# Mutating an antibody Fv against bacterial ribosomal protein uS10

## The starting design

The starting design is an antibody Fv of two chains, VH and VL, modelled against uS10, a protein of the bacterial small ribosomal subunit. All structures and binding effects described here come from computation, and none from measurement.

Target sequence: MATKPTTKKTTKKDEVQASKVRIVVRSFDYTIIDEAAKAIVETAERNGSMVSGPVPMPTKIKKFTVNRSFFVNKDARDQYEMRTHKRLIDIKEPTPKTIESLQNLHLPGGVEVEIKMI

Starting design: VH: QVQLVQSGAEVQKPGASVKVSCKASGYTLTIASYNWVRQATGQGLEWMGWMGVQNSLKGYAQKFQGRVTLTRNTSISTAYMELTSLRSEDTAVYYCATTLKSLSGSIFALHYWGQGTLVTVSS VL: DIQLTQSPSSLSASVGDSVTITCRASQGIDDYLAWYQQRPGKVPEVLIYAASNLQSGVPSRFSGSGSGTDFTLTISSLQPEDVATYYCQKNLFFFVTFGQGTRLEIK

A model of the two together, with the target as the first chain:
């Protein structure tokens, strides 16, 4: 909260500070992450909060190679990927009811959700 | 009634990590979140972060972002706090504490506290 | 983030006195404030939640009031077992802050 607004022109775009909560959703499974993101957005909107997102972020890809001769497909090596999908959801001026509903929301397994204060 | 029992005291060297457990018993279905709070000798209470029970929601105090990891195992009603890159100023008693599922306002207070776990960081 | 400042930092009073401890938030927090008692050598225990609601099992001589930025904890008719450090705590959107504490002693 801004307790001391700067007395500039009334059209200054950043004059009023509002509480904003950022929700960071991560999962290895893009279908699960989109289901979770949708549930979070719907819950916040149902409880009257203004929501921005979900915003997809660059997928984090970690690659590793398994050197095993008994893998019969194609080359003598197999490459494996681990993909971490990420979505951002911003809730502007969240209400206590929104937060309580999010706490009780059922989300699919394999999803990690972090709440950040901005 | 909820009871929280924490793992025993730890002595660690600078640069190491520590993982403290917090096992809940009693009416554990009423727990909404686990919170972690520390207190150095003769000092006040310092909140570290929280983790929800119903889903995987969590958040960290800015001071501990990047050094603390909160996890839980719901099948055994146990929460964990891991703090890495320990330094001497991390010497403190670490508490777990719970919020409860609320019909009105109680969700915002830490109603039950564990007995505390002393973590000492010294060379 | 939101800071909580308690006043006084310490106080000494006699059994039977009425004492008041204040907590001031740097920003408005509605009634999302709790009070805790930590007796010497013990873990903290909640006394008051949502600014004014008395926790079950807490003596009625404890009361809380306030909203917005200014909050008070009042102990009417102080008892010897009330020797403790008292903390206020805000919980706004699951982010917790404690006041610095107020040490209460008996003369």
């Amino acid at each position: 909260m801004a307790t001391k607004p700067t007395t500039k022109k009334t059209t200054k775009k950043d004059e009023v500070q509002a509480s904003k909560v950022r929700i960071v959703v991560r999962s290895f499974d893009y279908t699960i992450i989109d289901e979770a993101a949708k549930a979070i957005v719907e819950t916040a909107e149902r409880n009257g909060s203004m929501v921005s997102g979900p915003v997809p972020m660059p997928t984090k890809i970690k690659k590793f190679t398994v050197n095993r001769s008994f893998f019969v497909n194609k080359d003598a090596r197999d490459q494996y990927e681990m993909r971490t999908h990420k979505r951002l959801i911003d809730i502007k001026e969240p209400t206590p009811k929104t937060i309580e509903s999010l706490q009780n929301l059922h989300l699919p397994g394999g999803v990690e959700v972090e709440i950040k204060m901005i | 009634q909820v009871q929280l029992v924490q793992s025993g005291a730890e002595v660690q060297k600078p640069g190491a990590s520590v993982k403290v457990s917090c096992k809940a018993s009693g009416y554990t279905l009423t727990i909404a979140s686990y919170n972690w709070v520390r207190q150095a000798t003769g000092q006040g209470l310092e909140w570290m972060g929280w983790m929800g029970v119903q889903n995987s929601l969590k958040g960290y105090a800015q001071k501990f972002q990047g050094r603390v990891t909160l996890t839980r195992n719901t099948s055994i009603s146990t929460a964990y706090m891991e703090l890495t890159s320990l330094r001497s100023e991390d010497t403190a008693v670490y508490y777990c504490a719970t919020t409860l599922k609320s019909l009105s306002g109680s969700i915002f207070a830490l109603h039950y506290w564990g007995q505390g776990t002393l973590v000492t960081v010294s060379s | 983030d939101i800071q909580l400042t308690q006043s006084p930092s310490s106080l000494s009073a006699s059994v039977g006195d009425s004492v008041t401890i204040t907590c001031r938030a740097s920003q408005g927090i509605d009634d999302y404030l709790a009070w805790y008692q930590q007796r010497p050598g013990k873990v903290p225990e909640v006394l008051i939640y949502a600014a004014s609601n008395l926790q079950s099992g807490v003596p009625s001589r404890f009361s809380g009031s306030g909203s917005g930025t200014d909050f008070t904890l009042t102990i009417s008719s102080l008892q010897p077992e009330d020797v403790a450090t008292y903390y206020c705590q805000k919980n706004l959107f699951f982010f917790v802050t404690f006041g610095q504490g107020t040490r209460l002693e008996i003369k």

Residues are numbered sequentially along each chain, not by an antibody scheme. Binder residues carry the prefix VH or VL, and unprefixed residues belong to the target.

The Fv sits across a helix and a strand of uS10. In CDR-H2, VH Lys58 pairs its backbone with strand residues Val113 and Ile115 and forms a salt bridge with Glu112. VH Asn55 hydrogen-bonds to the backbone of Leu102, Gln103 and Leu105, where the helix ends, while VH Leu57 lies against Leu102, Val113 and Ile115. From CDR-L3, VL Phe93, Phe94 and Phe95 cover a largely nonpolar surface that includes Ile99, Ile115 and Met117.

Each trial mutates the best design so far, called the reference, and is compared with it.

## Trial 1: VL L92E

Predicted binding is improved by VL L92E in CDR-L3. The leucine only grazes Met117, whereas the glutamate hydrogen-bonds to Ser19 in a target loop. A carboxylate is a good acceptor and may suit this polar neighbour better, although the pose also shifts, so the gain need not be local. This design becomes the reference.

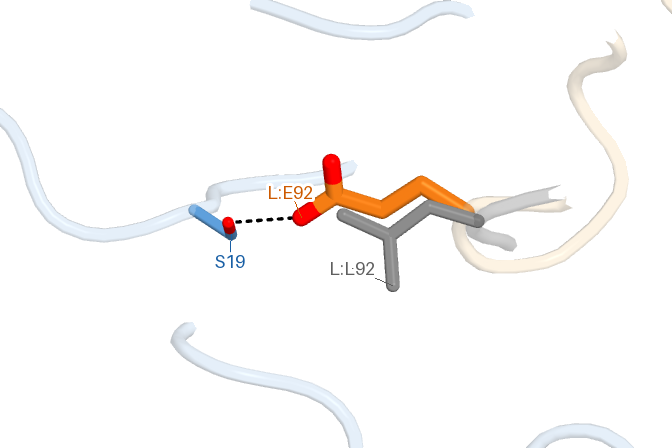
VL L92E beside Ser19, with the old side chain in gray, the new one in orange and the target in blue. Here and below, any dashes link polar atoms that lie close in one sampled model; some don't hold up in repeat predictions, and the text doesn't count them.

## Trial 2: VH S56M and VL F93W

With VH S56M and VL F93W, the design scores below the reference. VH Ser56 in CDR-H2 hydrogen-bonds to the backbone of Val111 and Val113, but methionine merely brushes them. The tryptophan keeps the phenylalanine's contacts with Val21, Pro94 and Ile99 and adds Ile91 and Leu102. Lost hydrogen bonds may outweigh the extra packing, though the two effects cannot be separated. Neither mutation is kept.

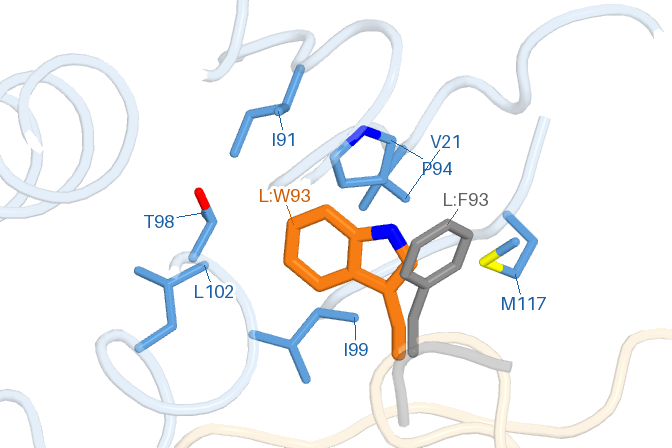
VL F93W among Val21, Ile91, Pro94, Ile99 and Leu102.

## Trial 3: VH A32T and VH S33L

The CDR-H1 pair VH A32T and VH S33L lowers predicted affinity. Threonine rests against Gln103 as alanine does, and leucine reaches the same residue from a position that previously had no stable contact. Meanwhile, VH Gln54 loses its packing on Asn104. Added bulk beside the polar Gln103 may disturb the neighbouring loop, and the reference stands.

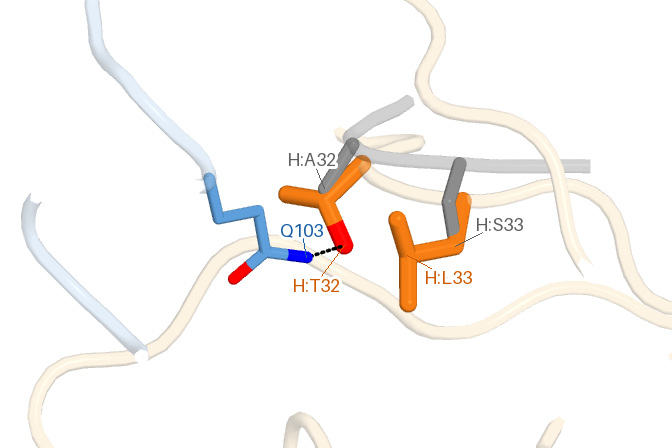
VH A32T and VH S33L next to Gln103.

## Trial 4: VH K58R, VH I107D and VL F94L

Combining VH K58R, VH I107D and VL F94L leaves predicted binding essentially unchanged. Arginine preserves the backbone pairing but not the salt bridge to Glu112. In CDR-H3, aspartate gives up the isoleucine's packing on Glu100 and Gln103, and VH Phe108 loses Ile99. VL Leu94 retains Ile99 and Gln103 but no longer reaches Ile115. A hydrogen bond gained between VH Ser56 and the Val113 backbone may offset these losses, or they may matter little. The mutations are not carried forward.

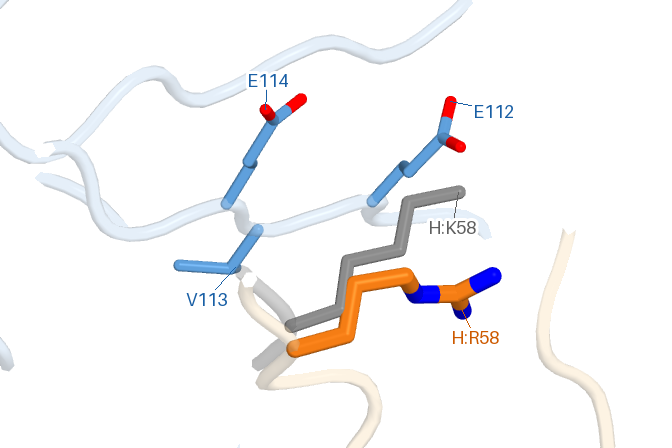
VH K58R alongside Glu112, Val113 and Glu114.

## Trial 5: VH K58R

On its own, VH K58R scores about level with the reference. Again the lysine's packing and salt bridge with Glu112 disappear, while the backbone bonds to Val113 and Ile115 persist. This suggests that the salt bridge adds little, as is common for charges near solvent. The lysine stays for the next trial.

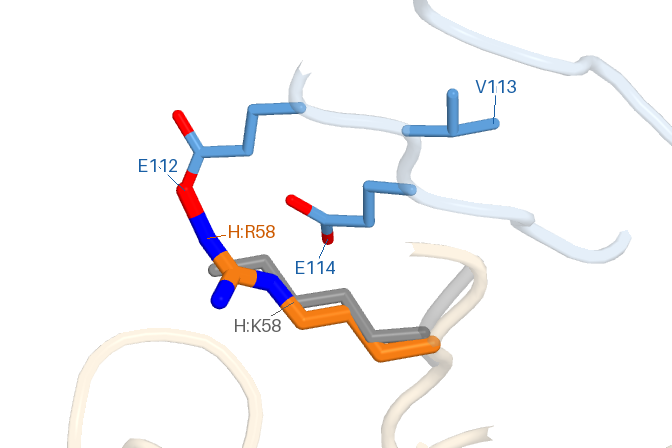
VH K58R at the strand residues Glu112, Val113 and Glu114.

## Trial 6: VH L57S and VL F95Y

A design carrying VH L57S and VL F95Y is less likely to bind, by the model. VH Leu57 bridges helix and strand, but the small, polar serine keeps only Val113, losing Leu102 and Ile115. Tyrosine keeps Met117 while giving up Ile115 and Lys116, and VH Asn55 loses its bond to the Gln103 backbone. Both mutations uncover Ile115, a plausible cost that cannot be assigned to either alone. Both are discarded.

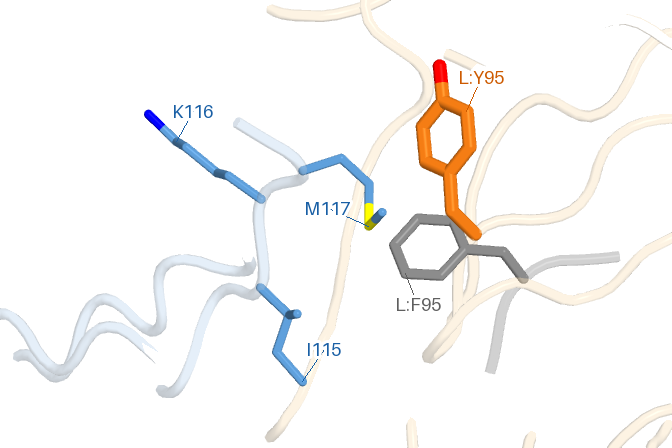
VL F95Y near Ile115, Lys116 and Met117.

## Trial 7: VH G52A

VH G52A, in CDR-H2, raises predicted affinity. Glycine has no lasting contact with the target, and alanine touches Gln103 only lightly, which hardly explains the gain. Alanine restricts backbone motion more than glycine does, so it may steady the loop that meets both helix and strand. The mutant is the new reference.

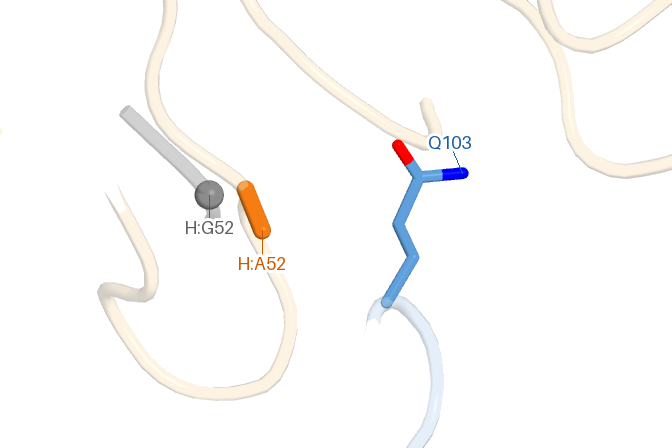
VH G52A beside Gln103.

## Trial 8: VH N55R, VL F93S and VL F95M

Together, VH N55R, VL F93S and VL F95M sharply reduce predicted binding. The model cannot place this Fv with confidence, so only the old contacts can be read. VH Asn55 bonds to the backbone at the helix end and packs against Leu107, a fit that the much longer arginine may be unable to copy. VL Phe93 covers Ser19, Val21, Pro94, Ile99 and Met117, and VL Phe95 covers Ile115, Lys116 and Met117. Altering both loops at once may remove too much support, but no single mutation can be blamed. The reference is retained.

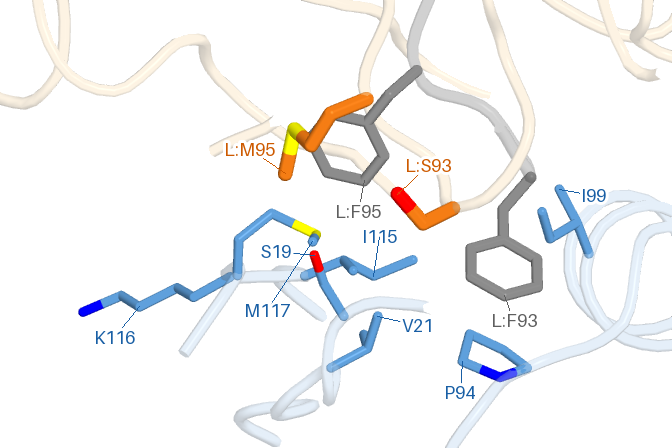
VL F93S and VL F95M, shown with Val21, Pro94, Ile99, Ile115 and Met117.

## Trial 9: VL F94I and VL F95A

Predicted affinity is much the same with VL F94I and VL F95A. The pose shifts, and VL Ile94 leaves Ile99 and Gln103 to take over the old contacts of VL Phe95 with Ile115, Lys116 and Met117. The alanine only skims Met117. VH Ala52 and VH Leu57 gain packing on Gln103, and VH Phe108 on Pro96, while VL Glu92 loses Met117 and VL Phe93 loses Val21. The strand apparently accepts nonpolar cover from either position. Neither mutation is adopted.

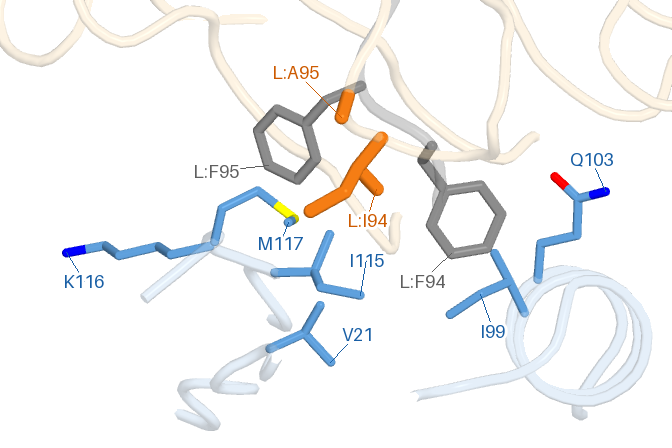
VL F94I and VL F95A with Ile99, Gln103, Ile115, Lys116 and Met117.

## Trial 10: VH S104A

VH S104A makes no appreciable difference to predicted binding. This CDR-H3 serine has only a glancing contact with Glu100, and alanine has no consistent contact at all. The hydroxyl therefore seems to contribute little, and the reference remains as it is.

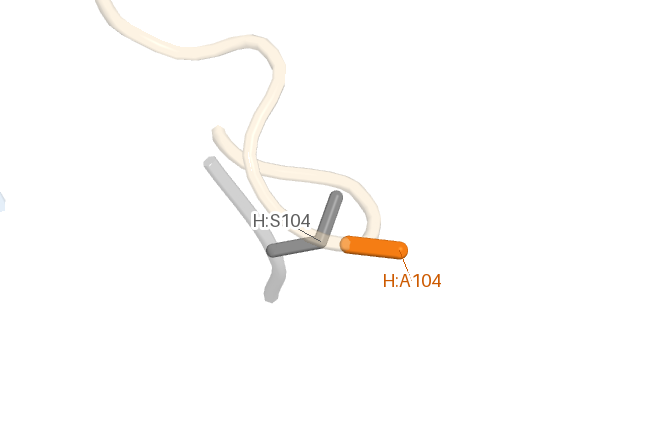
VH S104A, with no target residue close enough to be drawn.

## Trial 11: VH S56L, VH L103A and VH I107V

The triple mutant VH S56L, VH L103A and VH I107V scores below the reference. Position 56 only brushes Val113, both before and after. In CDR-H3, alanine loses a faint contact with Glu100, and valine trades the isoleucine's packing on Glu100 for slight touches on it and Gln103. VH Phe108 also loses Ile99, and VL Phe94 loses Ile115. Similar packing losses are tolerated in trial 4, so the contacts do not fully explain the drop, though a large nonpolar residue at VH 56 again accompanies one. None of the mutations is kept.

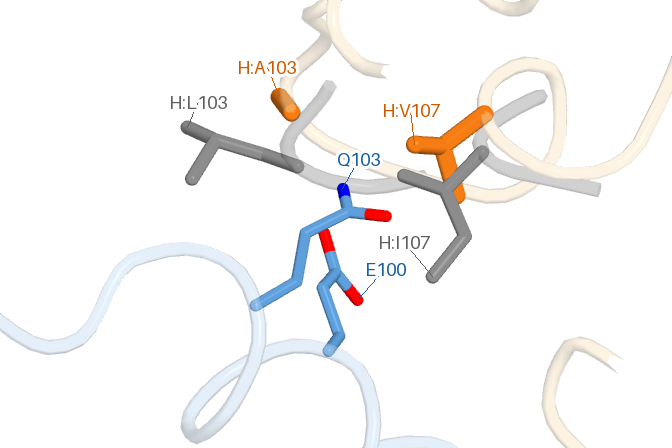
VH I107V and VH L103A near Glu100 and Gln103.

## Trial 12: VH S33N, VH K58R and VL F93N

With VH S33N, VH K58R and VL F93N, the Fv is more likely to bind, by the model. Where serine scarcely reaches Gln103, VH Asn33 hydrogen-bonds to it, its amide offering a polar match that the leucine of trial 3 lacks. Arginine again keeps the backbone pairing without the salt bridge. VL Asn93 gives up the phenylalanine's broad packing for light contact with Ile99 and Met117, and VL Glu92 loses Met117.

Since VH K58R alone is neutral on an earlier reference, the new hydrogen bond is a plausible source of the gain, but it is not isolated. The ring at VL 93 is evidently dispensable in this setting. All three mutations enter the reference.

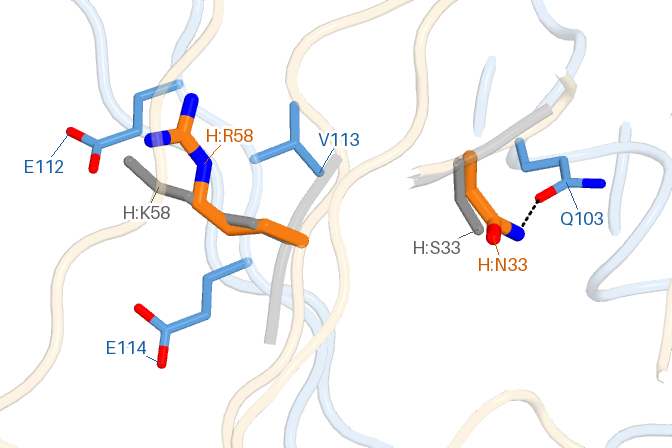
VH K58R and VH S33N with Gln103, Glu112, Val113 and Glu114.

## Trial 13: VH S56T and VL F94N

VH S56T with VL F94N improves predicted binding. In this reference VH Ser56 hydrogen-bonds to the backbone of Val111 and Val113. Threonine, which unlike methionine or leucine retains a hydroxyl, keeps those bonds and adds packing on Glu112. VL Asn94 still lies against Ile99 but replaces the ring's packing on Gln103 with a hydrogen bond. Either change could account for the gain, and both are carried forward.

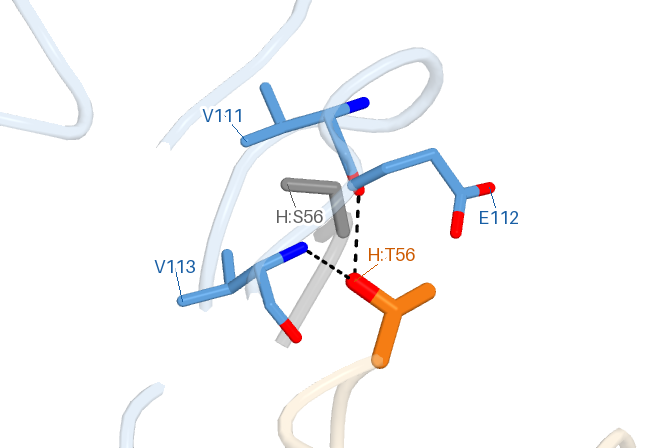
VH S56T against Val111, Glu112 and Val113.

## Trial 14: VH A32S and VH Q54T

Predicted binding is about unchanged by VH A32S and VH Q54T. Serine turns a marginal contact with Gln103 into a hydrogen bond, and threonine keeps the packing on Asn104 while adding His106. The new contacts bring no evident benefit, perhaps because VH Asn33 and VL Asn94 already supply Gln103 with partners. The reference is not replaced.

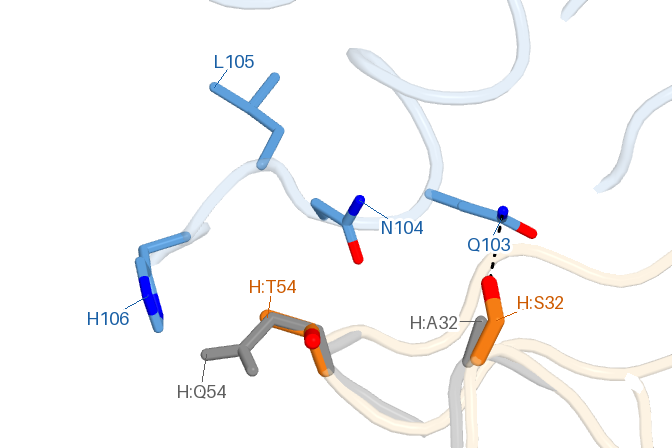
VH Q54T and VH A32S beside Gln103, Asn104, Leu105 and His106.

## The final design

The best design is that of trial 13, carrying VH S33N, G52A, S56T and K58R with VL L92E, F93N and F94N. It scores far above the starting design, and its interface is predicted with confidence. In this model VH Arg58 does form a salt bridge with Glu112, while VL Glu92 and VL Asn93 are not among the main contacts.

Final design: VH: QVQLVQSGAEVQKPGASVKVSCKASGYTLTIANYNWVRQATGQGLEWMGWMAVQNTLRGYAQKFQGRVTLTRNTSISTAYMELTSLRSEDTAVYYCATTLKSLSGSIFALHYWGQGTLVTVSS VL: DIQLTQSPSSLSASVGDSVTITCRASQGIDDYLAWYQQRPGKVPEVLIYAASNLQSGVPSRFSGSGSGTDFTLTISSLQPEDVATYYCQKNENNFVTFGQGTRLEIK

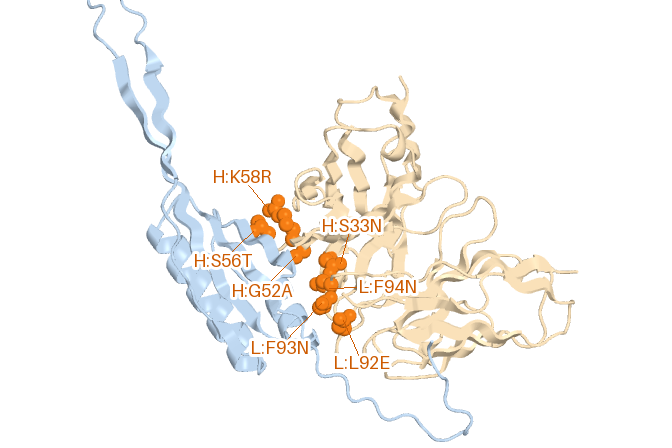
The final complex, with the target in pale blue, the binder in pale orange and the side chains that differ from the start as orange spheres.

## What uS10 asks of a binder

The predictions favor an interface built on CDR-H2. VH 58 pairs with the strand backbone at Val113 and Ile115, and either lysine or arginine serves. VH 56 is best given a small hydroxyl side chain, for the backbone of Val111 and Val113, and VH Asn55 offers a short amide at the helix end. Alanine is preferred to glycine at VH 52.

The better-scoring designs keep Ile115 and its neighbours under nonpolar side chains, namely VH Trp50, VH Leu57 and VL Phe95. They meet Gln103 with hydrogen-bonding amides at VH 33 and VL 94, and benefit from glutamate over leucine at VL 92.

The predictions argue against large nonpolar residues at VH 56, added bulk at VH 32 and 33, serine at VH 57, and replacing VH Asn55 along with the CDR-L3 rings. Each of these warnings rests on combined mutations and is correspondingly tentative. Extra contacts alone do not ensure higher predicted affinity, and side chains that match the polarity of the surface they face appear to be the better guide.